User: How can a minibinder grip a site that mixes strand backbone, hydrophobic side chains and charges of both signs? The target is a DUF192 domain-containing protein from Alphaproteobacteria.

Target: MKLPFFVLLLFVSSCLWEQPKQTGMTFEKTQIEILRKNAPTLELTVETAVTDAQRERGLMFRTEMDDNAGMLFDFKTPRQIGMWMANTPMSLDMFFIDDNGVIRAIFEYTVPFSRDVITVNKKMQAVLEMKAGSAKRLNISEGDVVRHPFFNVEK

Starting binder, 80 residues: EEIKKVTIELEEDEDGEVKAKLVEGEGVEEVEVEEDDDDDTVMLIIKFDDGEEINLPVNPEIPDVEAIMGNMIIKVHKVN

The two are predicted to dock like this:
Amino acid sequence: MKLPFFVLLLFVSSCLWEQPKQTGMTFEKTQIEILRKNAPTLELTVETAVTDAQRERGLMFRTEMDDNAGMLFDFKTPRQIGMWMANTPMSLDMFFIDDNGVIRAIFEYTVPFSRDVITVNKKMQAVLEMKAGSAKRLNISEGDVVRHPFFNVEK
Amino acid sequence: EEIKKVTIELEEDEDGEVKAKLVEGEGVEEVEVEEDDDDDTVMLIIKFDDGEEINLPVNPEIPDVEAIMGNMIIKVHKVN
């Protein structure tokens, strides 16, 4: 039986090739609540993008996403926010959220790889991205309120 | 995995025209400002030396704009 040498080499080679692919950026998870006007309060566990590097990476390289997963991009202070799909293979629903946690705009079924900038002509604080169709499936509408420490919901 | 940063300053001249100045941005060849007749926005046309072009609608009344553009962050700041 001459298995030890070839088997060992194959395992080492496979491990080396897998490690570089698995060393991507990580995102901390948080709980958010969405106070919906016509439905019970929704609780979601989402990832956060809070640094320049995390916001730039976002959902890049992701081809799938769990139905109730999402990424909450925090821009720290109110500003005009632009989002782009140019390197994003997965269609998304994007929720633009002001500094009081109010959802002011929802862009549904964003076009994968589109070079059009998606933006709202007002000061926003954050964007929540979820799998396309999530707004309708979860009954989330403009005017609903996202509760999380990023926002001044109790002003 | 390097983040490309583009920083643009907007300035309104004495005639009320909005002008753009590139402050930082490797590979940016030119930044143009066009009026957007249908909105309260101006269009920033950002041209890169590889032939790529980004059209960024900006509200000139908002002092800070940030756009997340794949592996690039574009920041626009209005100076008065």

Model: It has to cover nonpolar surface while finding partners for the polar groups it takes out of water. All structures and binding outcomes here are computational estimates, and none has been measured.

In the starting model, the binder strand from D64 to M69 forms backbone hydrogen bonds with target Q80, G82 and W84. Each mutant is built on and compared with the template, the best design so far.

User: Say whether D64->E with M69->L raises binding.

Model: It does in the prediction, and this mutant becomes the template. Binder L69 keeps methionine's contacts with target W84 and V117 and adds M83, while binder E64 preserves the backbone bond to target Q80. Binder E53 loses a hydrogen bond to target R115. Branched leucine may fit the hydrophobic patch better, though neither mutation is tested alone.

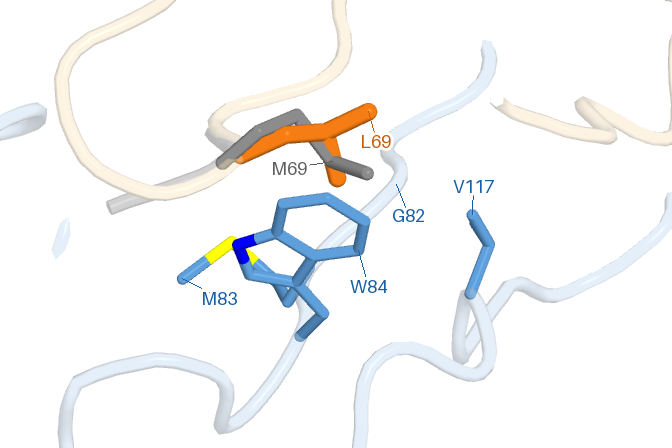
M69->L is shown near target M83, W84 and V117, with the old side chain gray, the new one orange and target residues blue. Dashes in these pictures mark polar contacts in a single prediction; the text counts only contacts that most of the models share.

User: Are E52->D, I62->D, E66->I and L69->G together likely to harm binding?

Model: Yes, they are predicted to be very harmful. Binder I66 cannot form glutamate's salt bridges to target R55 and R79, and binder G69 has no side chain to cover the hydrophobic patch. Binder D62 trades broad loop packing for a salt bridge to target K123, while binder D52 still pairs with target R115. Several losses probably add up.

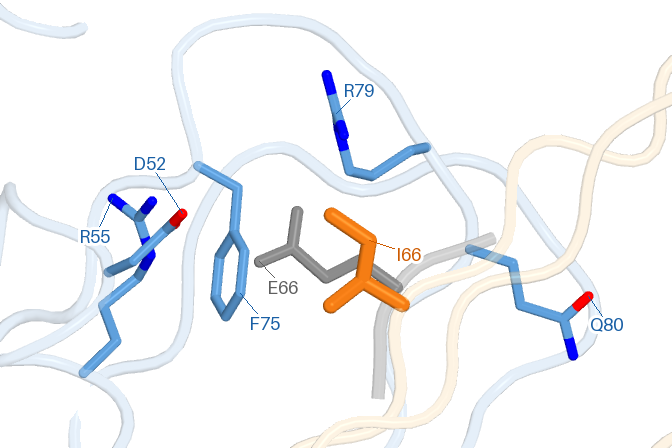
E66->I is shown with target D52, R55, F75 and R79.

User: Tell me whether I68->V with L69->F affects binding.

Model: It seems to: predicted binding weakens. Both binder positions lose contact with target M83, although the valine gains contact with target E56 and a backbone bond to W84. Both side chains remain hydrophobic, which suggests that shape matters too.

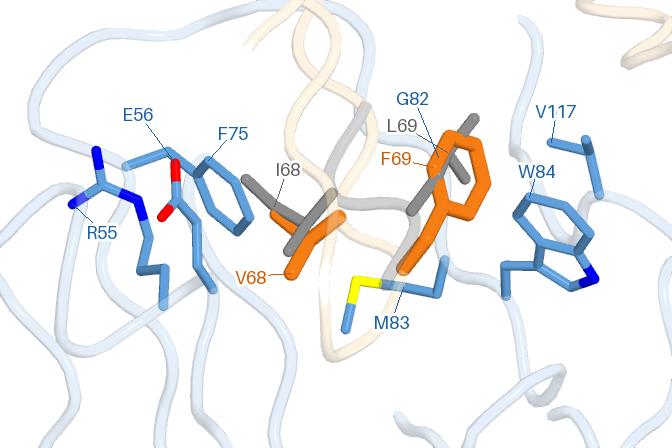
I68->V and L69->F are shown with target F75, M83, W84 and V117.

User: Say whether D38->E with K75->R raises binding.

Model: It doesn't; predicted binding is about flat, so the template stays. Binder R75 keeps lysine's salt bridge to target D52 but lies near the like charges of target R55 and R79. Binder loop position 38 loses only a glancing contact with target N121.

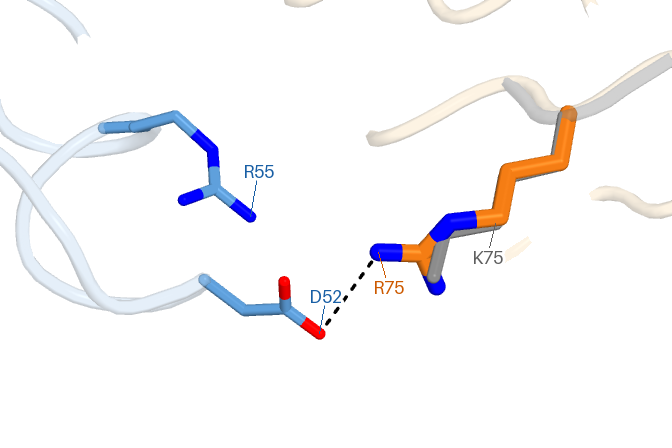
K75->R is shown with target D52 and R55.

User: Is T41->A with G70->V likely to be harmful?

Model: Yes, a large drop is predicted. Binder A41 largely gives up threonine's contact with target N121. In the loop after the pairing strand, binder V70 presses against target M60, A86 and N87, while binder I68 loses target M83. Added bulk may disturb the neighboring strand's fit.

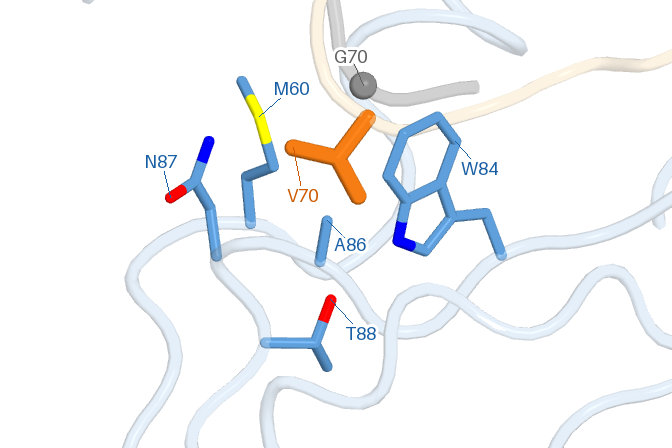
G70->V is shown with target M60, A86 and N87.

User: Tell me whether D40->V, E66->Q, G70->M and M72->K affect binding.

Model: They seem to: modelled binding weakens greatly, and the binder shifts. Its neutral Q66 offers a hydrogen bond to target R79 in place of salt bridges. Binder M70 reaches target W84 and R115, while binder I54 loses target W84, and binder I68 and L69 lose target M83. Binder positions 40 and 72 hardly engage, so lost charge and added bulk are the likelier causes.

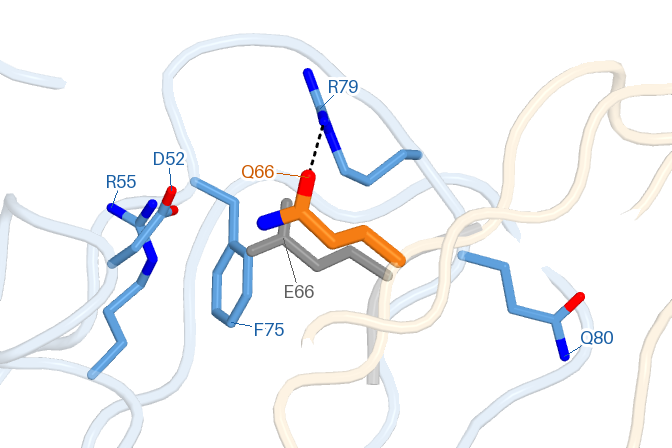
E66->Q is shown with target R55, F75 and R79.

User: Say whether D38->E with K75->Y raises binding.

Model: It doesn't; computed binding is about level, and neither mutation is kept. Binder Y75 replaces the salt bridge to target D52 with a hydrogen bond, and binder E38 again finds no stable partner. Binder position 75 apparently doesn't need a positive charge.

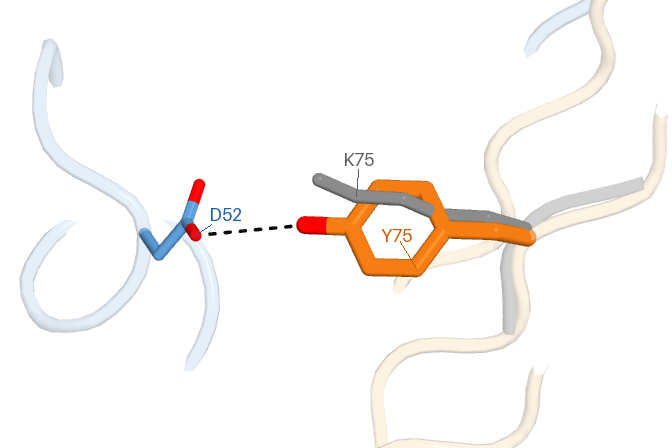
K75->Y is shown with target D52.

User: Is E52->K with V58->S likely to harm binding?

Model: Yes, severely, according to the prediction. Reversing the charge at binder position 52 turns a salt bridge with target R115 into probable repulsion. Along the same binder strand, S58 only grazes target Q80, as valine does, but neighboring P57 loses its hydrogen bond to that residue. Either mutation could contribute.

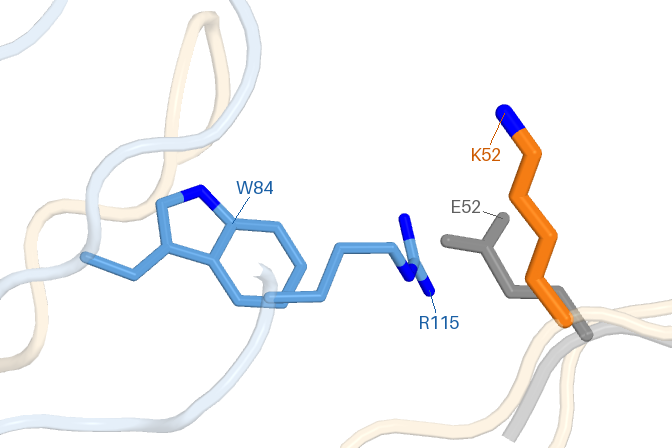
E52->K is shown with target W84 and R115.

User: Tell me whether E35->K, N55->K, E64->D and L69->M affect binding.

Model: They seem to: predicted binding weakens. Binder positions 64 and 69 revert to their starting residues, and the methionine again misses target M83. The new lysines make little or no target contact, so the result fits a preference for the binder's E64 and L69 pair.

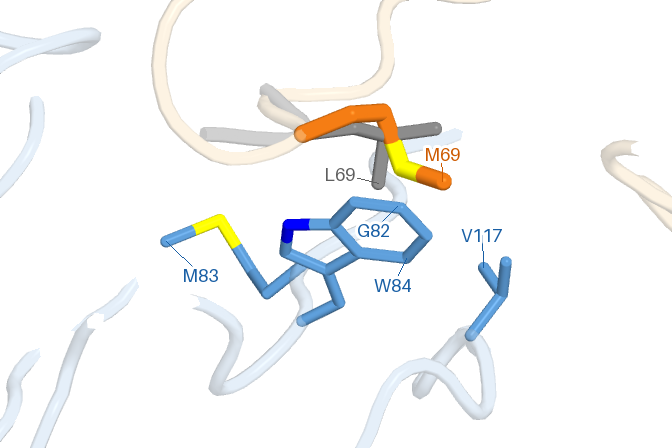
L69->M is shown with target M83, W84 and V117.

User: Say whether E52->W, E64->P, A67->R and L69->V raise binding.

Model: They don't; they lower predicted binding sharply. The binder cannot be placed reliably, so no new contacts explain the result. Chemically, tryptophan removes the charge facing target R115, and proline or a bulky arginine could upset the strand lying along target Q80 and G82.

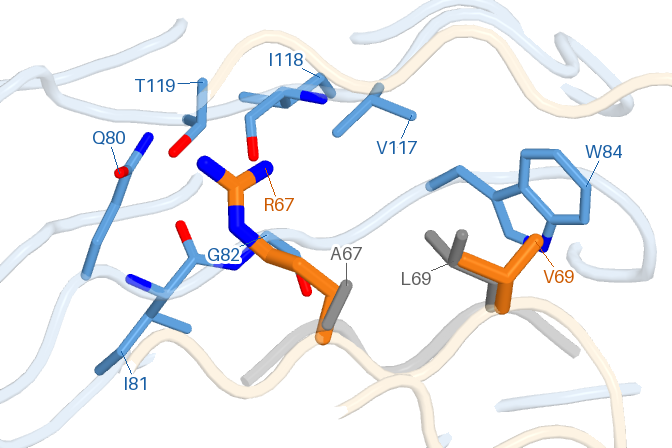
L69->V and A67->R are laid onto the template's pose near target Q80, G82, W84 and V117.

User: Is P63->I with G70->A likely to be harmful?

Model: Yes, much weaker binding is expected. Binder A70 settles against target M60, W84 and A86, but binder E66 loses its salt bridge to target R55, and binder I62 and I68 lose target R79 and M83, respectively. Even a methyl group may be too much here, although replacing proline could also reshape the loop before the strand.

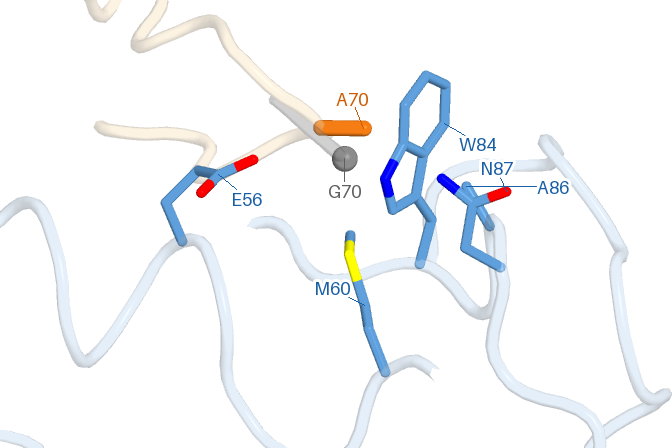
G70->A is shown with target M60, W84 and A86.

User: Tell me whether K5->F with I68->P affects binding.

Model: It seems to: predicted binding improves, making this the template. Binder P68 still nestles against target R55, F75 and M83 but loses the backbone bond to G82. Binder F5 only brushes target D52, which gains contact with binder I3 and loses its salt bridge to binder K75. Binder L69 also loses target V117. These contacts don't explain the gain; proline might hold the backbone in a useful shape, but its effect isn't isolated.

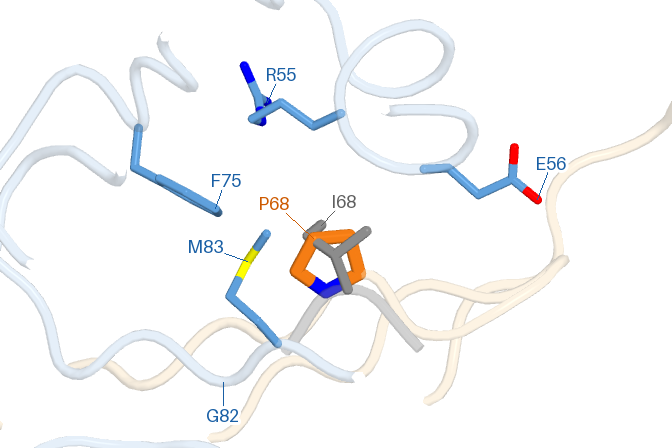
I68->P is shown with target R55, F75, G82 and M83.

User: Say whether E24->S, N55->K, N71->P and M72->R raise binding.

Model: They do in the model, and all four enter the template. Binder P71 gives up a hydrogen bond to target E56, and none of the new residues makes substantial target contact. However, binder L69 regains target V117, and binder I73 gains target E56. The benefit may be indirect, perhaps through a stiffer loop.

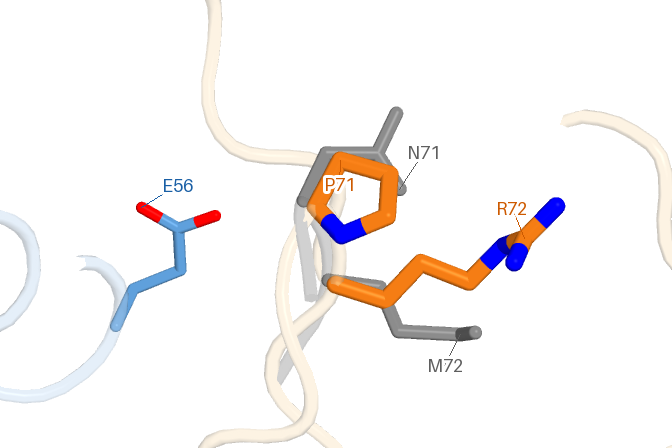
N71->P and M72->R are shown with target E56.

User: Is E66->K with I73->M likely to harm binding?

Model: Yes, it is predicted to. Binder K66 keeps its backbone bonds and gains a salt bridge to target D52, as does binder K75. But it now faces target R55 and R79 with a like charge, which plausibly outweighs those gains. Binder M73 also loses contact with target E56.

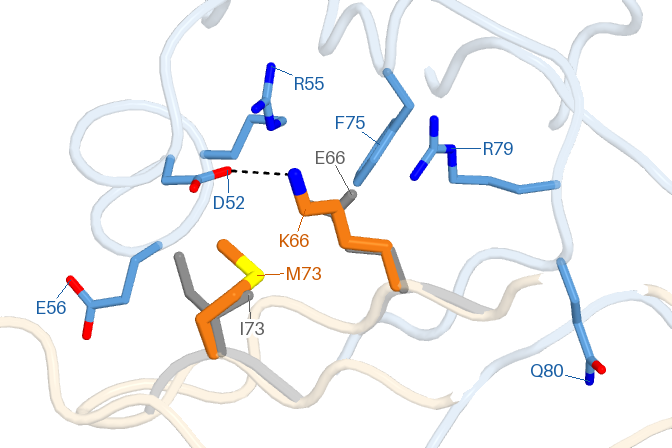
E66->K and I73->M are shown with target D52, R55, E56 and R79.

User: Tell me whether E1->A, E52->Y, I62->V and L69->E affect binding.

Model: They seem to: computed binding falls steeply, with no dependable arrangement of the complex to inspect. In the template, binder E1 has no lasting target contact. Likelier causes are the charge introduced at the hydrophobic patch, the missing partner for target R115, or the smaller side chain at binder position 62.

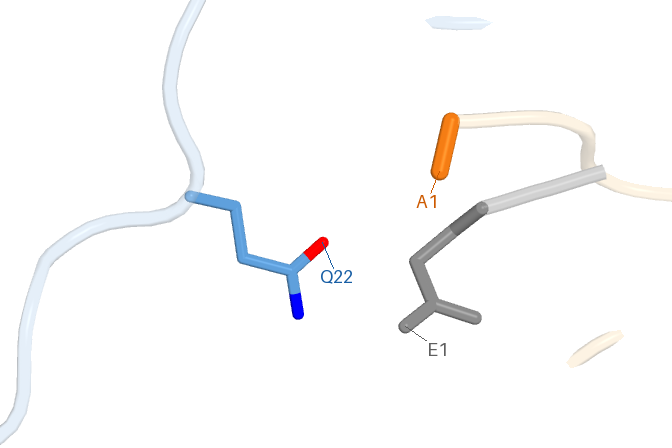
E1->A is laid onto the template's pose near target Q22.

User: Say whether P57->F with L69->A raises binding.

Model: It doesn't; predicted binding drops greatly, and the binder slips. Its F57 keeps the backbone bond to target Q80 but loses proline's contacts with target V117 and T119. Binder A69 merely skims target W84 and is probably too short for the patch. Binder P68 moves from target R55 and F75 toward G82 and W84.

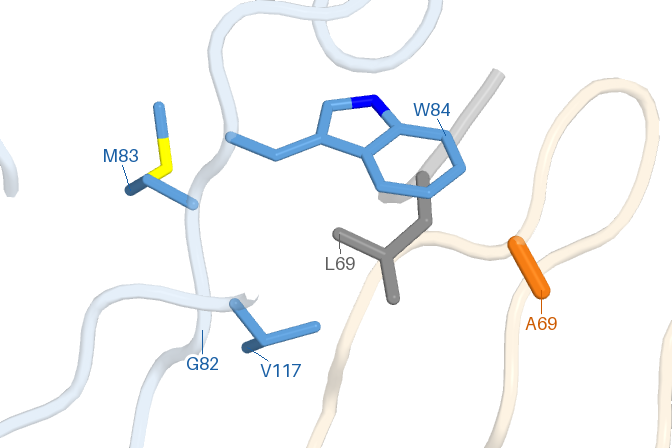
L69->A is shown with target M83, W84 and V117.

User: Are E53->D, E64->Q, E66->N and L69->A likely to be harmful?

Model: Yes, the predicted loss is large, and the binder docks differently. Its positions 64 and 66 lose their salt bridges and backbone pairing, while its D53 and A69 have no stable target contact. Removing charged and hydrophobic anchors together may leave too little to hold the strand.

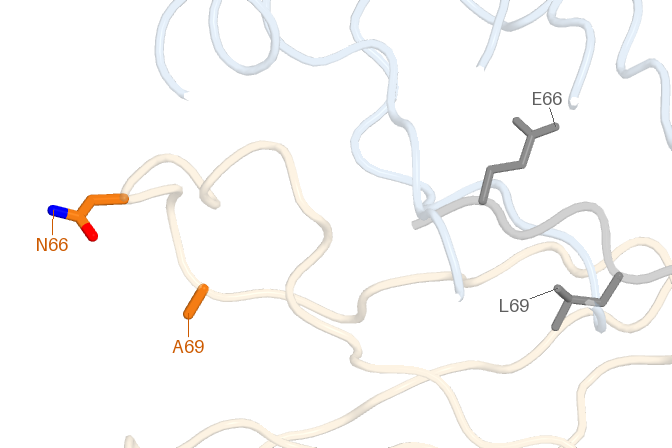
E66->N and L69->A are shown with the template laid onto the new pose and no target residue close enough to draw.

User: Tell me whether N59->R with L69->K affects binding.

Model: It seems to: modelled binding is far weaker, and the binder sits in a different position. Its R59 loses asparagine's hydrogen bonds to target Q80 and N121, and its K69 leaves target M83, W84 and V117. Arginine may be too long for that loop contact, and charged lysine is probably a poor match for the patch.

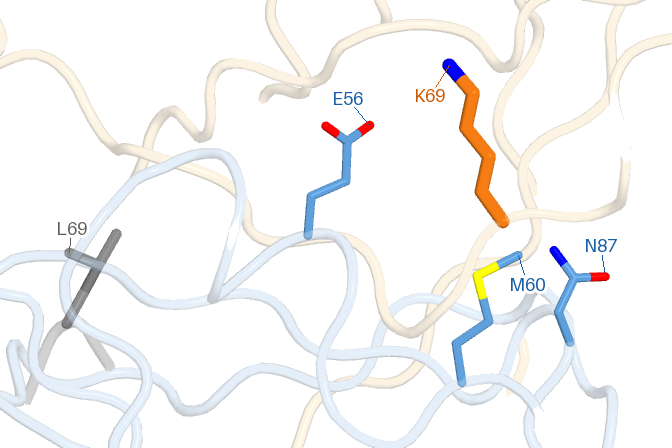
L69->K is shown near target E56, M60 and N87, with the template laid onto the new pose.

User: Which design is best overall?

Model: The template carrying K5->F, E24->S, N55->K, D64->E, I68->P, M69->L, N71->P and M72->R. It is predicted to bind far better than the start, with a confidently modelled interface.

Final binder: EEIKFVTIELEEDEDGEVKAKLVSGEGVEEVEVEEDDDDDTVMLIIKFDDGEEIKLPVNPEIPEVEAPLGPRIIKVHKVN

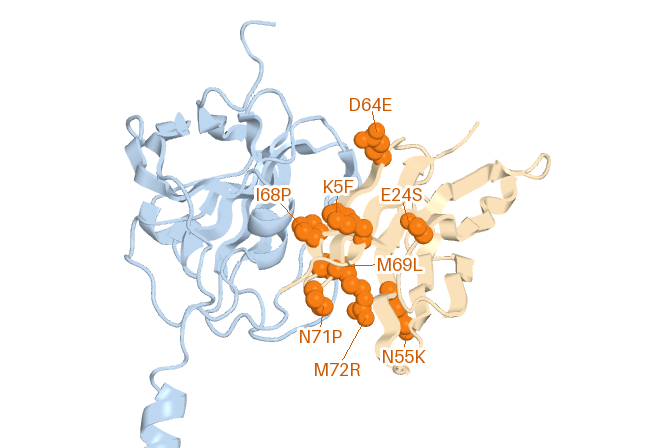
The final complex is shown with the target pale blue, the binder pale orange and side chains that differ from the start as orange spheres.

User: What does this target want from a binder?

Model: The predictions favor a strand whose positions 64 and 66 pair with the backbone of target Q80 and G82. Glutamate suits both, with binder E64 meeting target R79 and binder E66 bridging target R55 and R79. Another acid at binder position 52 complements target R115.

They also favor closely fitted nonpolar side chains: binder L69 against target M83, W84 and V117, and binder P68 against target R55, F75 and M83. Support comes from binder P57 on target V117 and T119, binder N59 bonded to target N121, and binder I62 beside target K122 and K123. Binder position 75 appears tolerant.

Because the mutations come in groups, rules for single positions remain inferences. With that caution, the predictions argue against removing or reversing the binder's negative charges at 52 and 66, putting small, charged or aromatic residues at 69, or replacing glycine at 70, even when the replacement adds contacts.